Designing a nanobody against an anti-sigma factor antagonist

The target is an anti-sigma factor antagonist from unclassified Syntrophobacteraceae, possibly a single domain of that protein.

Target sequence: MKINELKNDNVVILELEGRLDSSSLSDIESRLPGLIASGEQNILLDFSRLDYINSAGLRVLILAGKQLRKTGGRIVLCSMQEYIKEVFDISGFSNFFKILGSQSEALEAFR

Starting nanobody: QVQLQESGGGLVQPGGSLRLSCAASGTISGLELMGWYRQAPGKERELVASIFSDDLDFYAESVEGRFTISRDNVKNTLYLQMNSLKPEDTAMYYCRDFERGSWGQGTQVTVSS

The two are predicted to dock like this:
């Protein structure tokens, strides 16, 4: 798992590459909560190069969403391949995240 | 081949409480994600609450603060404690193992005066 971190105005962008599962979570598990704890309010996750997600990966995202809601912040997801989106749909979690087609579309959601 | 069977539904007045049970025919301690879903007439099935293998829970906004999901790995049973029930909670309730679950018959919850 590789994470490329960018910032656009007040939005932190994490571009994810590889797998989001039990064996690959260590970086995102520390980085995502750390960004939120440091005061970041607007987080964008780009899934364009993510090939796999399971329930362990969903757990990380749910925890981040819960933390952000406590501070009035937002997490937006974008650029999912269809089979990744299906994991969110099947779990029922697609209703709790704003999921958009592209990074540019997602950046508009923060404006 | 774990089978899930919902029970505990019924008719209750607004403000009342119910506890739903989801009995499993096998071990649930290894199931990474389980949940309760509901479907009201004419609506799509929606997630109500979910629980991860480490007991991290998640709730739909409409039920947060009123419902509590839990599980008993000794009895292999998932629970949904529903308090402060409202008419809009009226639905068929289903439990599910995220990775393998087919839908069962469910248990009906009806909240009316």
């Amino acid at each position: 798992m590789k994470i490329n971190e960018l910032k656009n105005d007040n939005v932190v962008i994490l571009e994810l590459e590889g797998r989001l599962d039990s064996s690959s979570l260590s970086d995102i598990e520390s980085r995502l909560p750390g960004l939120i704890a440091s005061g970041e309010q607007n987080i964008l996750l780009d899934f364009s190069r993510l090939d796999y997600i399971n329930s362990a990966g969903l757990r990380v995202l749910i925890l981040a969403g819960k933390q952000l809601r406590k501070t009035g912040g937002r997490i937006v997801l974008c650029s999912m391949q269809e089979y990744i989106k299906e994991v969110f749909d099947i779990s029922g979690f697609s209703n709790f995240f704003k999921i958009l087609g592209s990074q540019s579309e997602a950046l508009e959601a923060f404006r | 081949q774990v089978q899930l069977q919902e029970s505990g539904g019924g008719l209750v007045q607004p403000g009342g409480s119910l506890r739903l049970s989801c009995a499993a025919s096998g071990t649930i301690s290894g199931l990474e994600l389980m949940g309760w879903y509901r479907q009201a007439p004419g609506k799509e099935r929606e997630l109500v609450a979910s629980i991860f293998s480490d007991d991290l829970d998640f709730y739909a906004e409409s039920v947060e603060g009123r419902f509590t999901i839990s599980r008993d790995n000794v009895k292999n049973t998932l629970y949904l404690q529903m308090n402060s029930l409202k008419p809009e909670d009226t639905a068929m309730y289903y439990c599910r193992d995220f990775e393998r679950g087919s839908w069962g018959q469910g248990t009906q919850v009806t909240v009316s005066s």

The target's site is mostly helical. It combines hydrophobic L58, I62, L63, V87, I90, F93 and F96 with polar S55 and S91 and positively charged R59 and K66.

Numbering runs sequentially along each chain, not by an antibody scheme. Each variant is compared with the parent sequence, the best design so far. All structures and changes in binding come from computation, not experiment.

1. Problem: How does D54T+L56W, in CDR2, compare with the starting nanobody? Solution: It scores far below it. In the parent sequence, binder D54 forms a salt bridge with target R59, and binder L56 rests against target R59 and L63. The variant cannot be placed reliably, so lost charge and added bulk are only possible explanations.

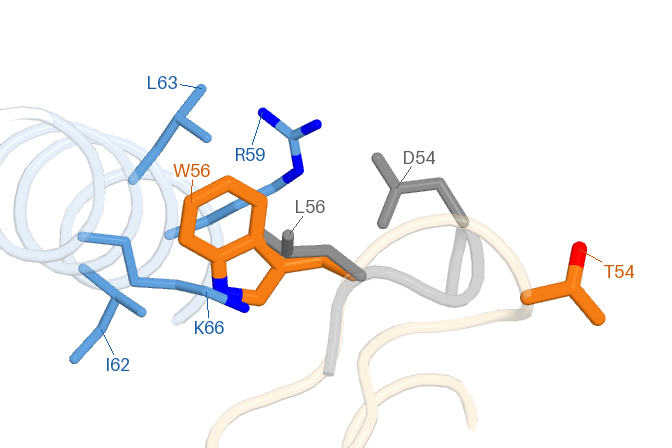
D54T+L56W laid onto the parent sequence's pose near target R59, I62, L63 and K66, with old side chains gray, new ones orange and target residues blue. Throughout, dashed lines are the polar contacts of just the one model drawn; only those that persist from model to model count as bonds in the text.

2. Problem: What does L56N+E99D do across CDR2 and CDR3? Solution: Predicted affinity decreases. Binder N56 keeps the leucine's contact with target L63 but loses R59. Binder D99 hydrogen-bonds to the backbone and side chain of target S55, which the glutamate only grazed. The loss of hydrophobic packing may outweigh these new bonds.

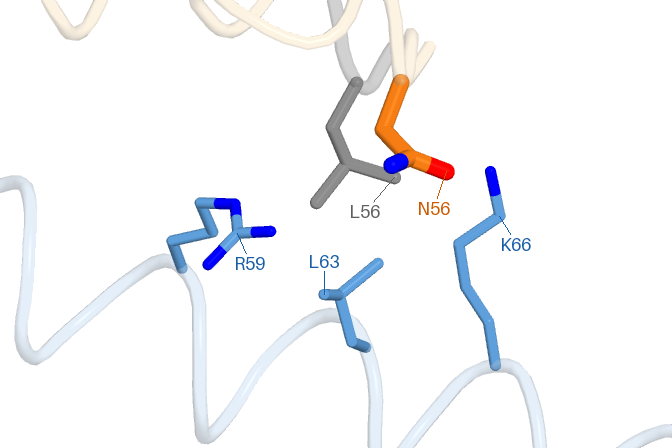
L56N beside target R59, L63 and K66.

3. Problem: How does L33I+D54R, in CDR1 and CDR2, fare? Solution: It is a far poorer predicted binder. Originally, binder L33 lies against target S55 and F93, while binder D54 pairs with target R59. No dependable complex emerges for the variant. Arginine could repel R59, though the branching of isoleucine may also matter.

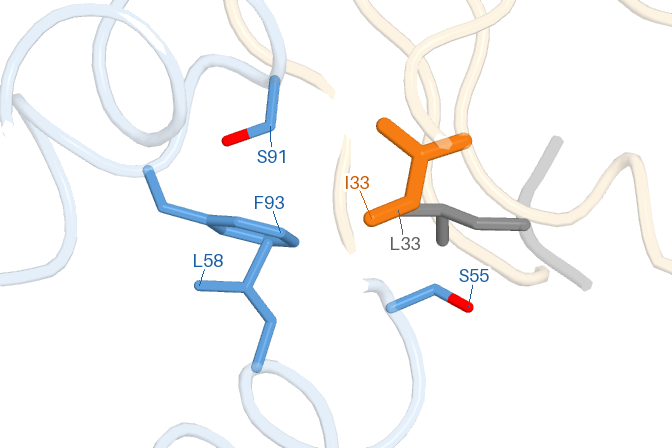
L33I near target S55, L58, S91 and F93.

4. Problem: What follows from L33D+R96P, in CDR1 and CDR3? Solution: The variant is far inferior by the score. Its placement is uncertain. Aspartate would put a charge where binder L33 meets the ring of target F93. Binder R96 only brushes target I90, but proline there could distort the base of CDR3.

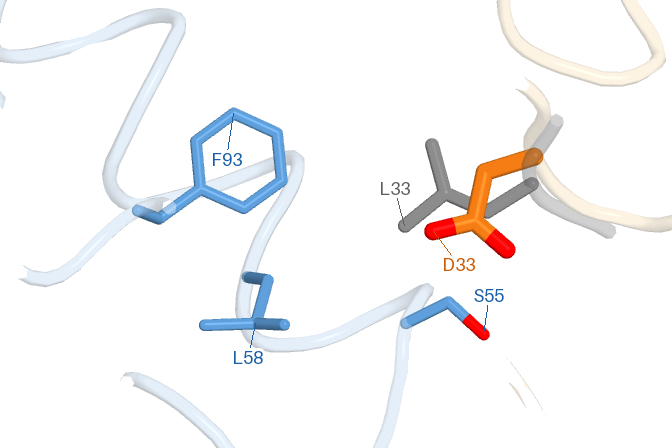
L33D near target S55, L58 and F93.

5. Problem: How does the CDR2 pair D57T+F58V perform? Solution: Predicted affinity increases, and this becomes the parent sequence. Binder T57 gives up the aspartate's salt bridge with target K66 but keeps the backbone hydrogen bond. Binder V58 touches target I62, F93 and F96, as phenylalanine did. Binder E32 now meets target S55 and binder S50 meets target F93, while binder L56 leaves target R59. The smaller valine may let the surfaces settle together, but neither mutation is tested alone.

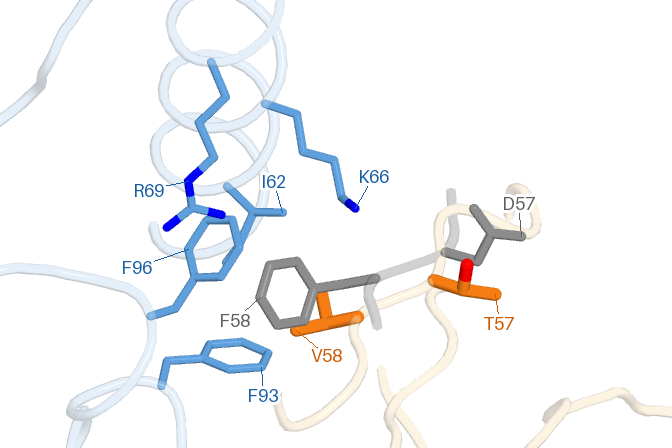
D57T+F58V with target I62, K66, R69, F93 and F96.

6. Problem: What is the effect of E32L+D55G, in CDR1 and CDR2? Solution: Predicted affinity is essentially unchanged, so the parent sequence stays. Binder residue 32 shifts from target S55 to A56, and binder residue 55 has no stable contact in either form. Binder Y37, in the framework, adds a hydrogen bond to the backbone of target I90. Both mutated positions appear to tolerate these changes.

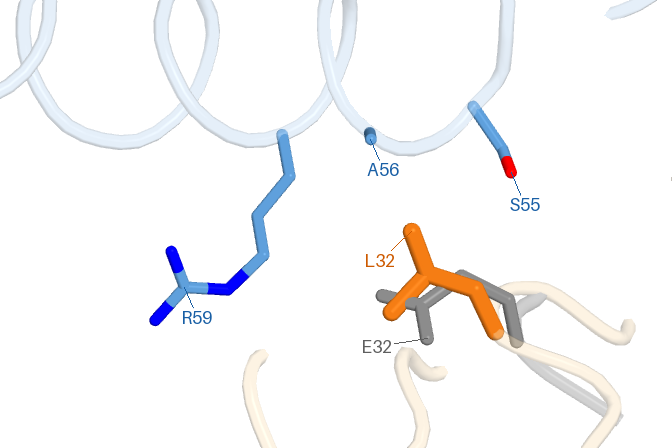
E32L beside target S55, A56 and R59.

7. Problem: Where does F52I+T57I, in CDR2, rank? Solution: It scores far below the parent sequence. Binder I52 retains the phenylalanine's contacts with target R59 and F93 and adds L58, but binder I57 loses the backbone bond to target K66. In the binder's framework, Y37 moves from target S91 to I90, and L47 leaves target G92. This suggests a less favorable seating of the whole nanobody.

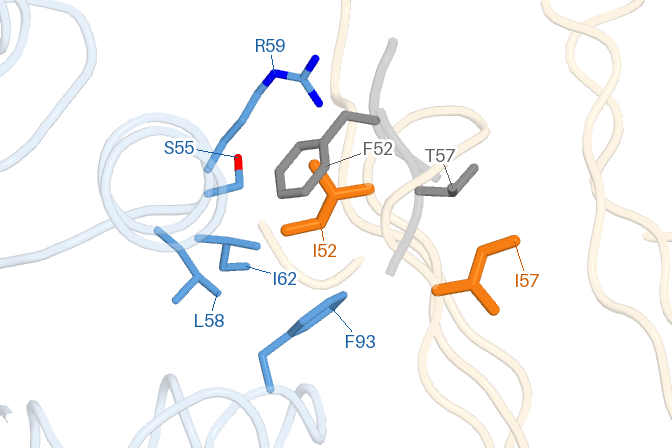
F52I+T57I with target S55, L58, R59, I62 and F93.

8. Problem: How does E32I+T57D, in CDR1 and CDR2, compare? Solution: It is inferior by the score. Binder I32 touches target S55 as glutamate did, and binder D57 keeps the backbone bond to target K66, without regaining the starting salt bridge. These unchanged contacts do not explain the decline.

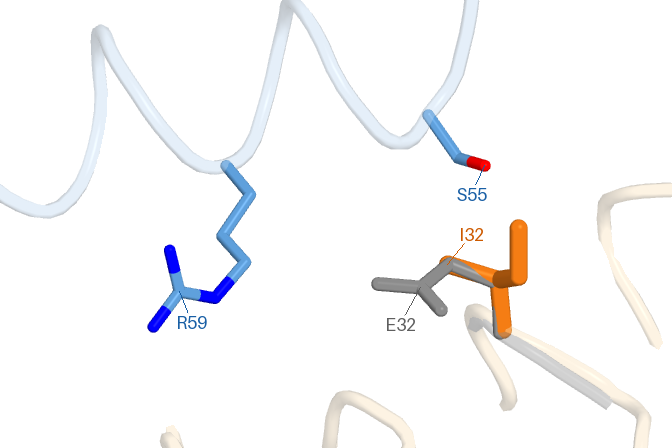
E32I beside target S55 and R59.

9. Problem: What happens with S50M+F52T in CDR2? Solution: Predicted affinity decreases sharply. In the parent sequence, binder S50 and F52 both meet target F93, and F52 also lies against target R59. The variant has no trustworthy pose. Methionine may crowd a space suited to serine, while threonine offers much less surface than a ring.

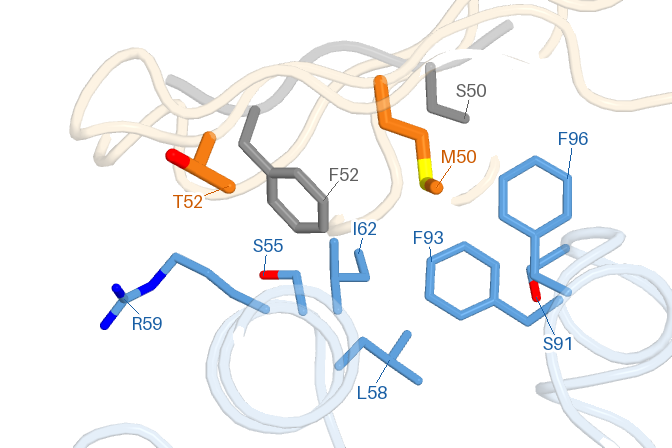
S50M+F52T amid target residues including R59, S91 and F93.

10. Problem: How does V58S+F98Y, in CDR2 and CDR3, fare? Solution: It is a much poorer predicted binder. Binder S58 bonds to the backbone of target G92 but loses the valine's contacts with I62 and F96. Binder Y98 bonds to the backbones of target I90 and S91 but loses the phenylalanine's contacts with S55 and L58. New hydrogen bonds apparently cannot replace the hydrophobic packing.

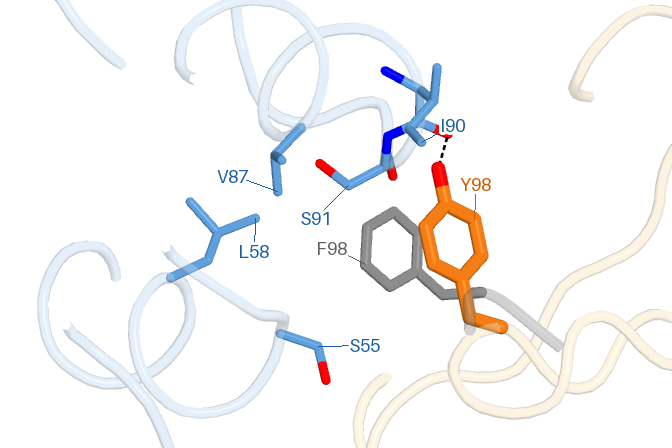
F98Y with target S55, L58, V87, I90 and S91.

11. Problem: What does E99D+G101N do in CDR3? Solution: It scores above the parent sequence and replaces it. Binder E99 bonded to the side chain of target S55, and the shorter D99 engages its backbone too. Binder residue 101 makes no lasting contact before or after. Binder E32 adds contact with target A56, and binder R96 bonds to the backbone of target I90. The extra bonding plausibly helps and hints that L56N was the liability in variant 2, although G101N may contribute indirectly.

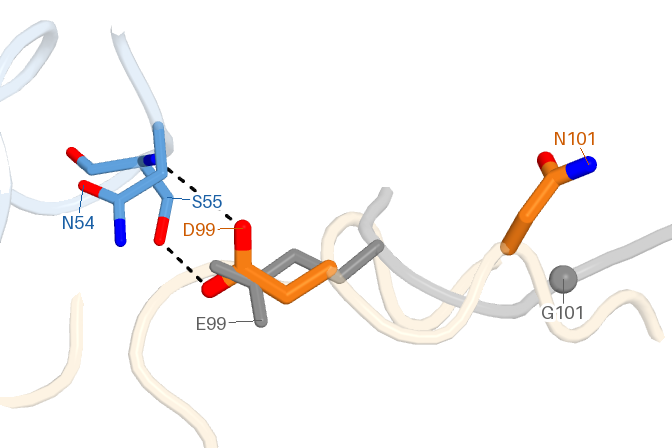
E99D+G101N with target N54 and S55.

12. Problem: Where does E32A+D54R, in CDR1 and CDR2, rank? Solution: It is a poorer predicted binder. Binder A32 merely grazes target S55, where glutamate covered S55 and A56. Binder R54 forfeits the salt bridge with target R59 and finds no steady partner. Binder L33 also slips from target S55 and F93 to S91. Lost packing and lost charge pairing could both contribute.

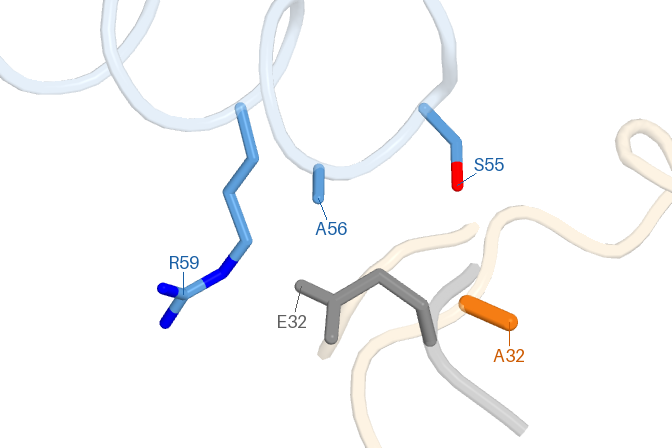
E32A beside target S55, A56 and R59.

13. Problem: What is the effect of F52W+D99V, in CDR2 and CDR3? Solution: Predicted affinity decreases greatly. Binder W52 keeps target R59 and F93 and bonds to the backbone of S55, but loses L58. Binder V99 loses both of the aspartate's bonds to target S55. Binder L33 and S50 also leave target F93, perhaps displaced by the larger ring.

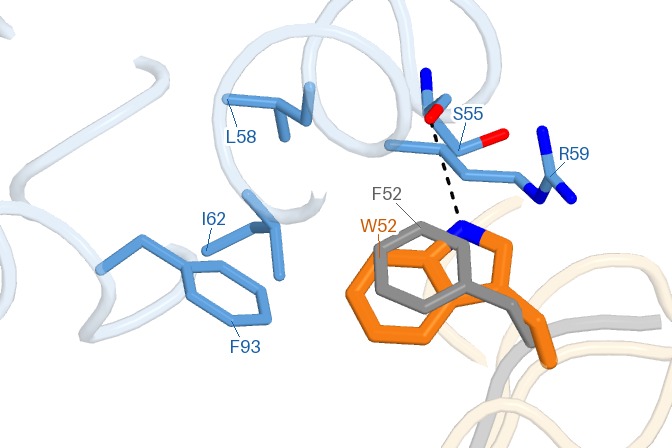
F52W with target S55, L58, R59, I62 and F93.

14. Problem: How does F52M+L56S perform in CDR2? Solution: It scores below the parent sequence. Binder M52 holds target L58 and R59 but loses F93. Binder L56 lay against target I62, L63 and K66, whereas serine hydrogen-bonds to K66 and touches F93. Framework contacts with target S91 and G92 disappear. The ring and the leucine probably fit this largely nonpolar surface better.

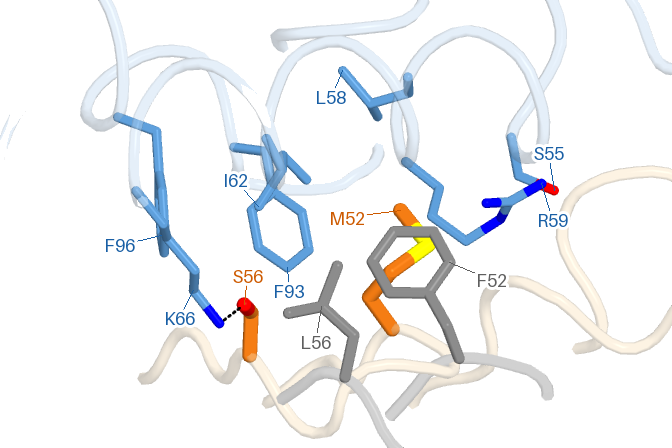
F52M+L56S amid target residues including L58, R59, I62, K66 and F93.

15. Problem: What follows from L33A+F98Y, in CDR1 and CDR3? Solution: The variant is far inferior by the score. Binder A33 only skims target S55, where leucine covered S55 and F93. Binder Y98 makes just glancing contacts, replacing the phenylalanine's packing against target L58, V87, I90 and S91. Alanine may leave a cavity, and the added hydroxyl may be awkward in this hydrophobic patch.

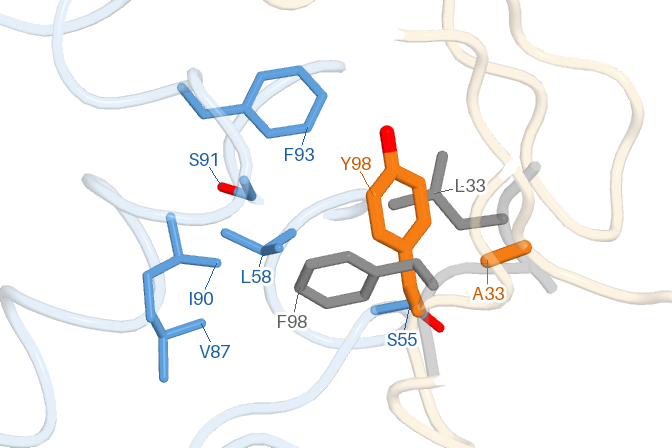
L33A+F98Y with target S55, L58, V87, I90, S91 and F93.

16. Problem: How does T57S+D99V, in CDR2 and CDR3, compare? Solution: It is a far poorer predicted binder. Binder S57 preserves the backbone bond to target K66, but the side chain of binder V99 cannot hydrogen-bond to target S55. Packing elsewhere against target A56, I62 and F93 also diminishes. Together with variant 13, this points toward D99V without isolating it.

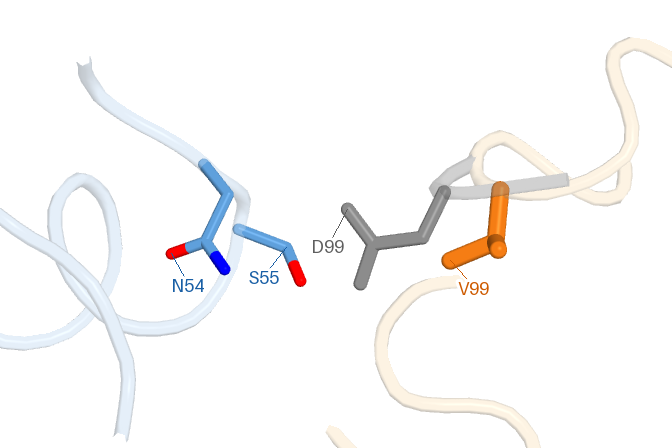
D99V near target N54 and S55.

17. Problem: What happens with L56D+D99L, in CDR2 and CDR3? Solution: Predicted affinity decreases steeply. No reliable pose is found, but the exchange seems to mismatch both sites. It puts a charge where binder L56 met target I62, L63 and K66, and a hydrocarbon where binder D99 bonded to target S55.

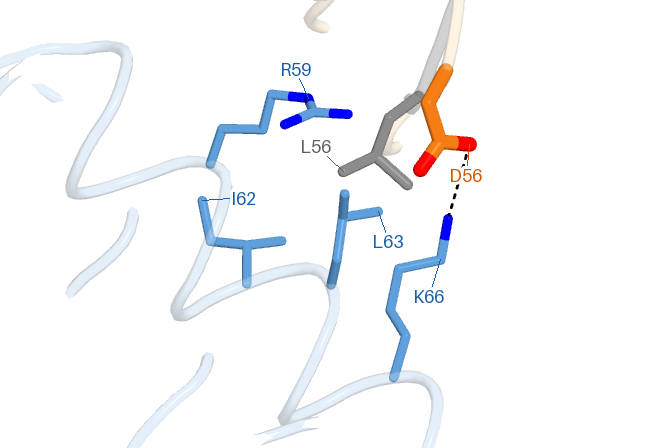
L56D near target R59, I62, L63 and K66.

18. Problem: How does F52G+T57N fare in CDR2? Solution: It scores far below the parent sequence. Glycine removes the binder ring that met target L58, R59 and F93, and may loosen the loop. The modelled complex is too uncertain to show whether binder N57 keeps the threonine's backbone bond to target K66.

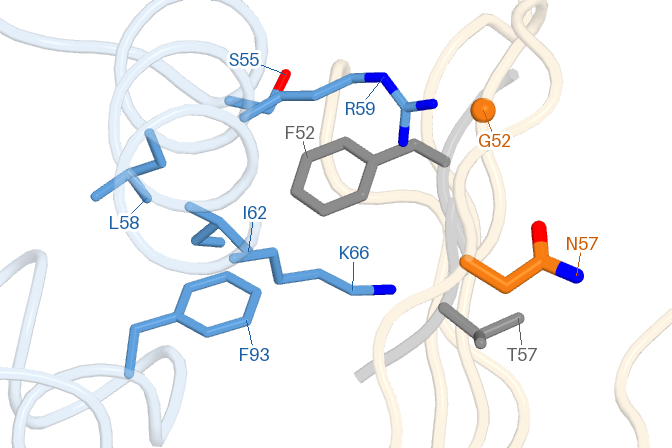
F52G+T57N amid target residues including L58, R59, K66 and F93.

19. Problem: What does S50R+F52M do in CDR2? Solution: It is much inferior by the score. Binder S50 and F52 both contacted target F93, and the variant cannot be positioned with confidence. Since F52M accompanies a smaller decline in variant 14, a bulky, charged arginine beside that ring is a plausible further burden.

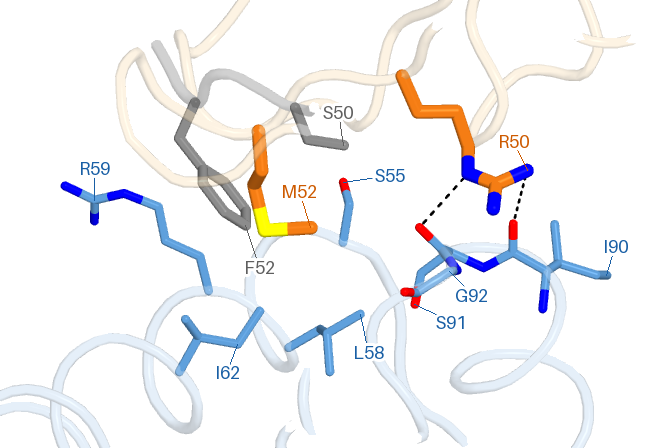
S50R+F52M amid target residues including L58, R59, S91 and G92.

The best design overall is variant 11, which carries D57T+F58V+E99D+G101N. It scores far above the starting nanobody, and its interface is predicted with confidence.

Final sequence: QVQLQESGGGLVQPGGSLRLSCAASGTISGLELMGWYRQAPGKERELVASIFSDDLTVYAESVEGRFTISRDNVKNTLYLQMNSLKPEDTAMYYCRDFDRNSWGQGTQVTVSS

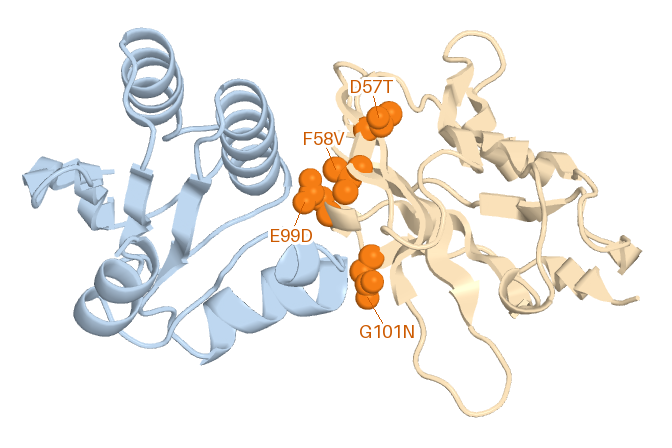
The whole final complex, with the target pale blue, the binder pale orange and side chains that differ from the start as orange spheres.

The predictions favor a hydrophobic core around target F93, supplied by binder L33, L47, F52 and V58, with a small serine at binder position 50. Binder F98 covers target L58, V87, I90 and S91, while binder L56 covers target I62, L63 and K66. Phenylalanine appears to suit binder positions 52 and 98, whereas valine suffices at 58.

Around this core, they favor well-placed polar groups: binder D54 opposite target R59, and binder D99 bonded to target S55. Binder Y37 and R96 bond to the target backbone at S91 and I90, respectively, and binder T57 uses its own backbone to hold target K66.

Because the mutations come in pairs, each individual preference is an inference. On the binder, the predictions argue against shrinking or charging L33, enlarging S50, replacing F52, removing the negative charge at 54, making 56 or 58 polar, adding a hydroxyl to F98, or making 99 hydrophobic.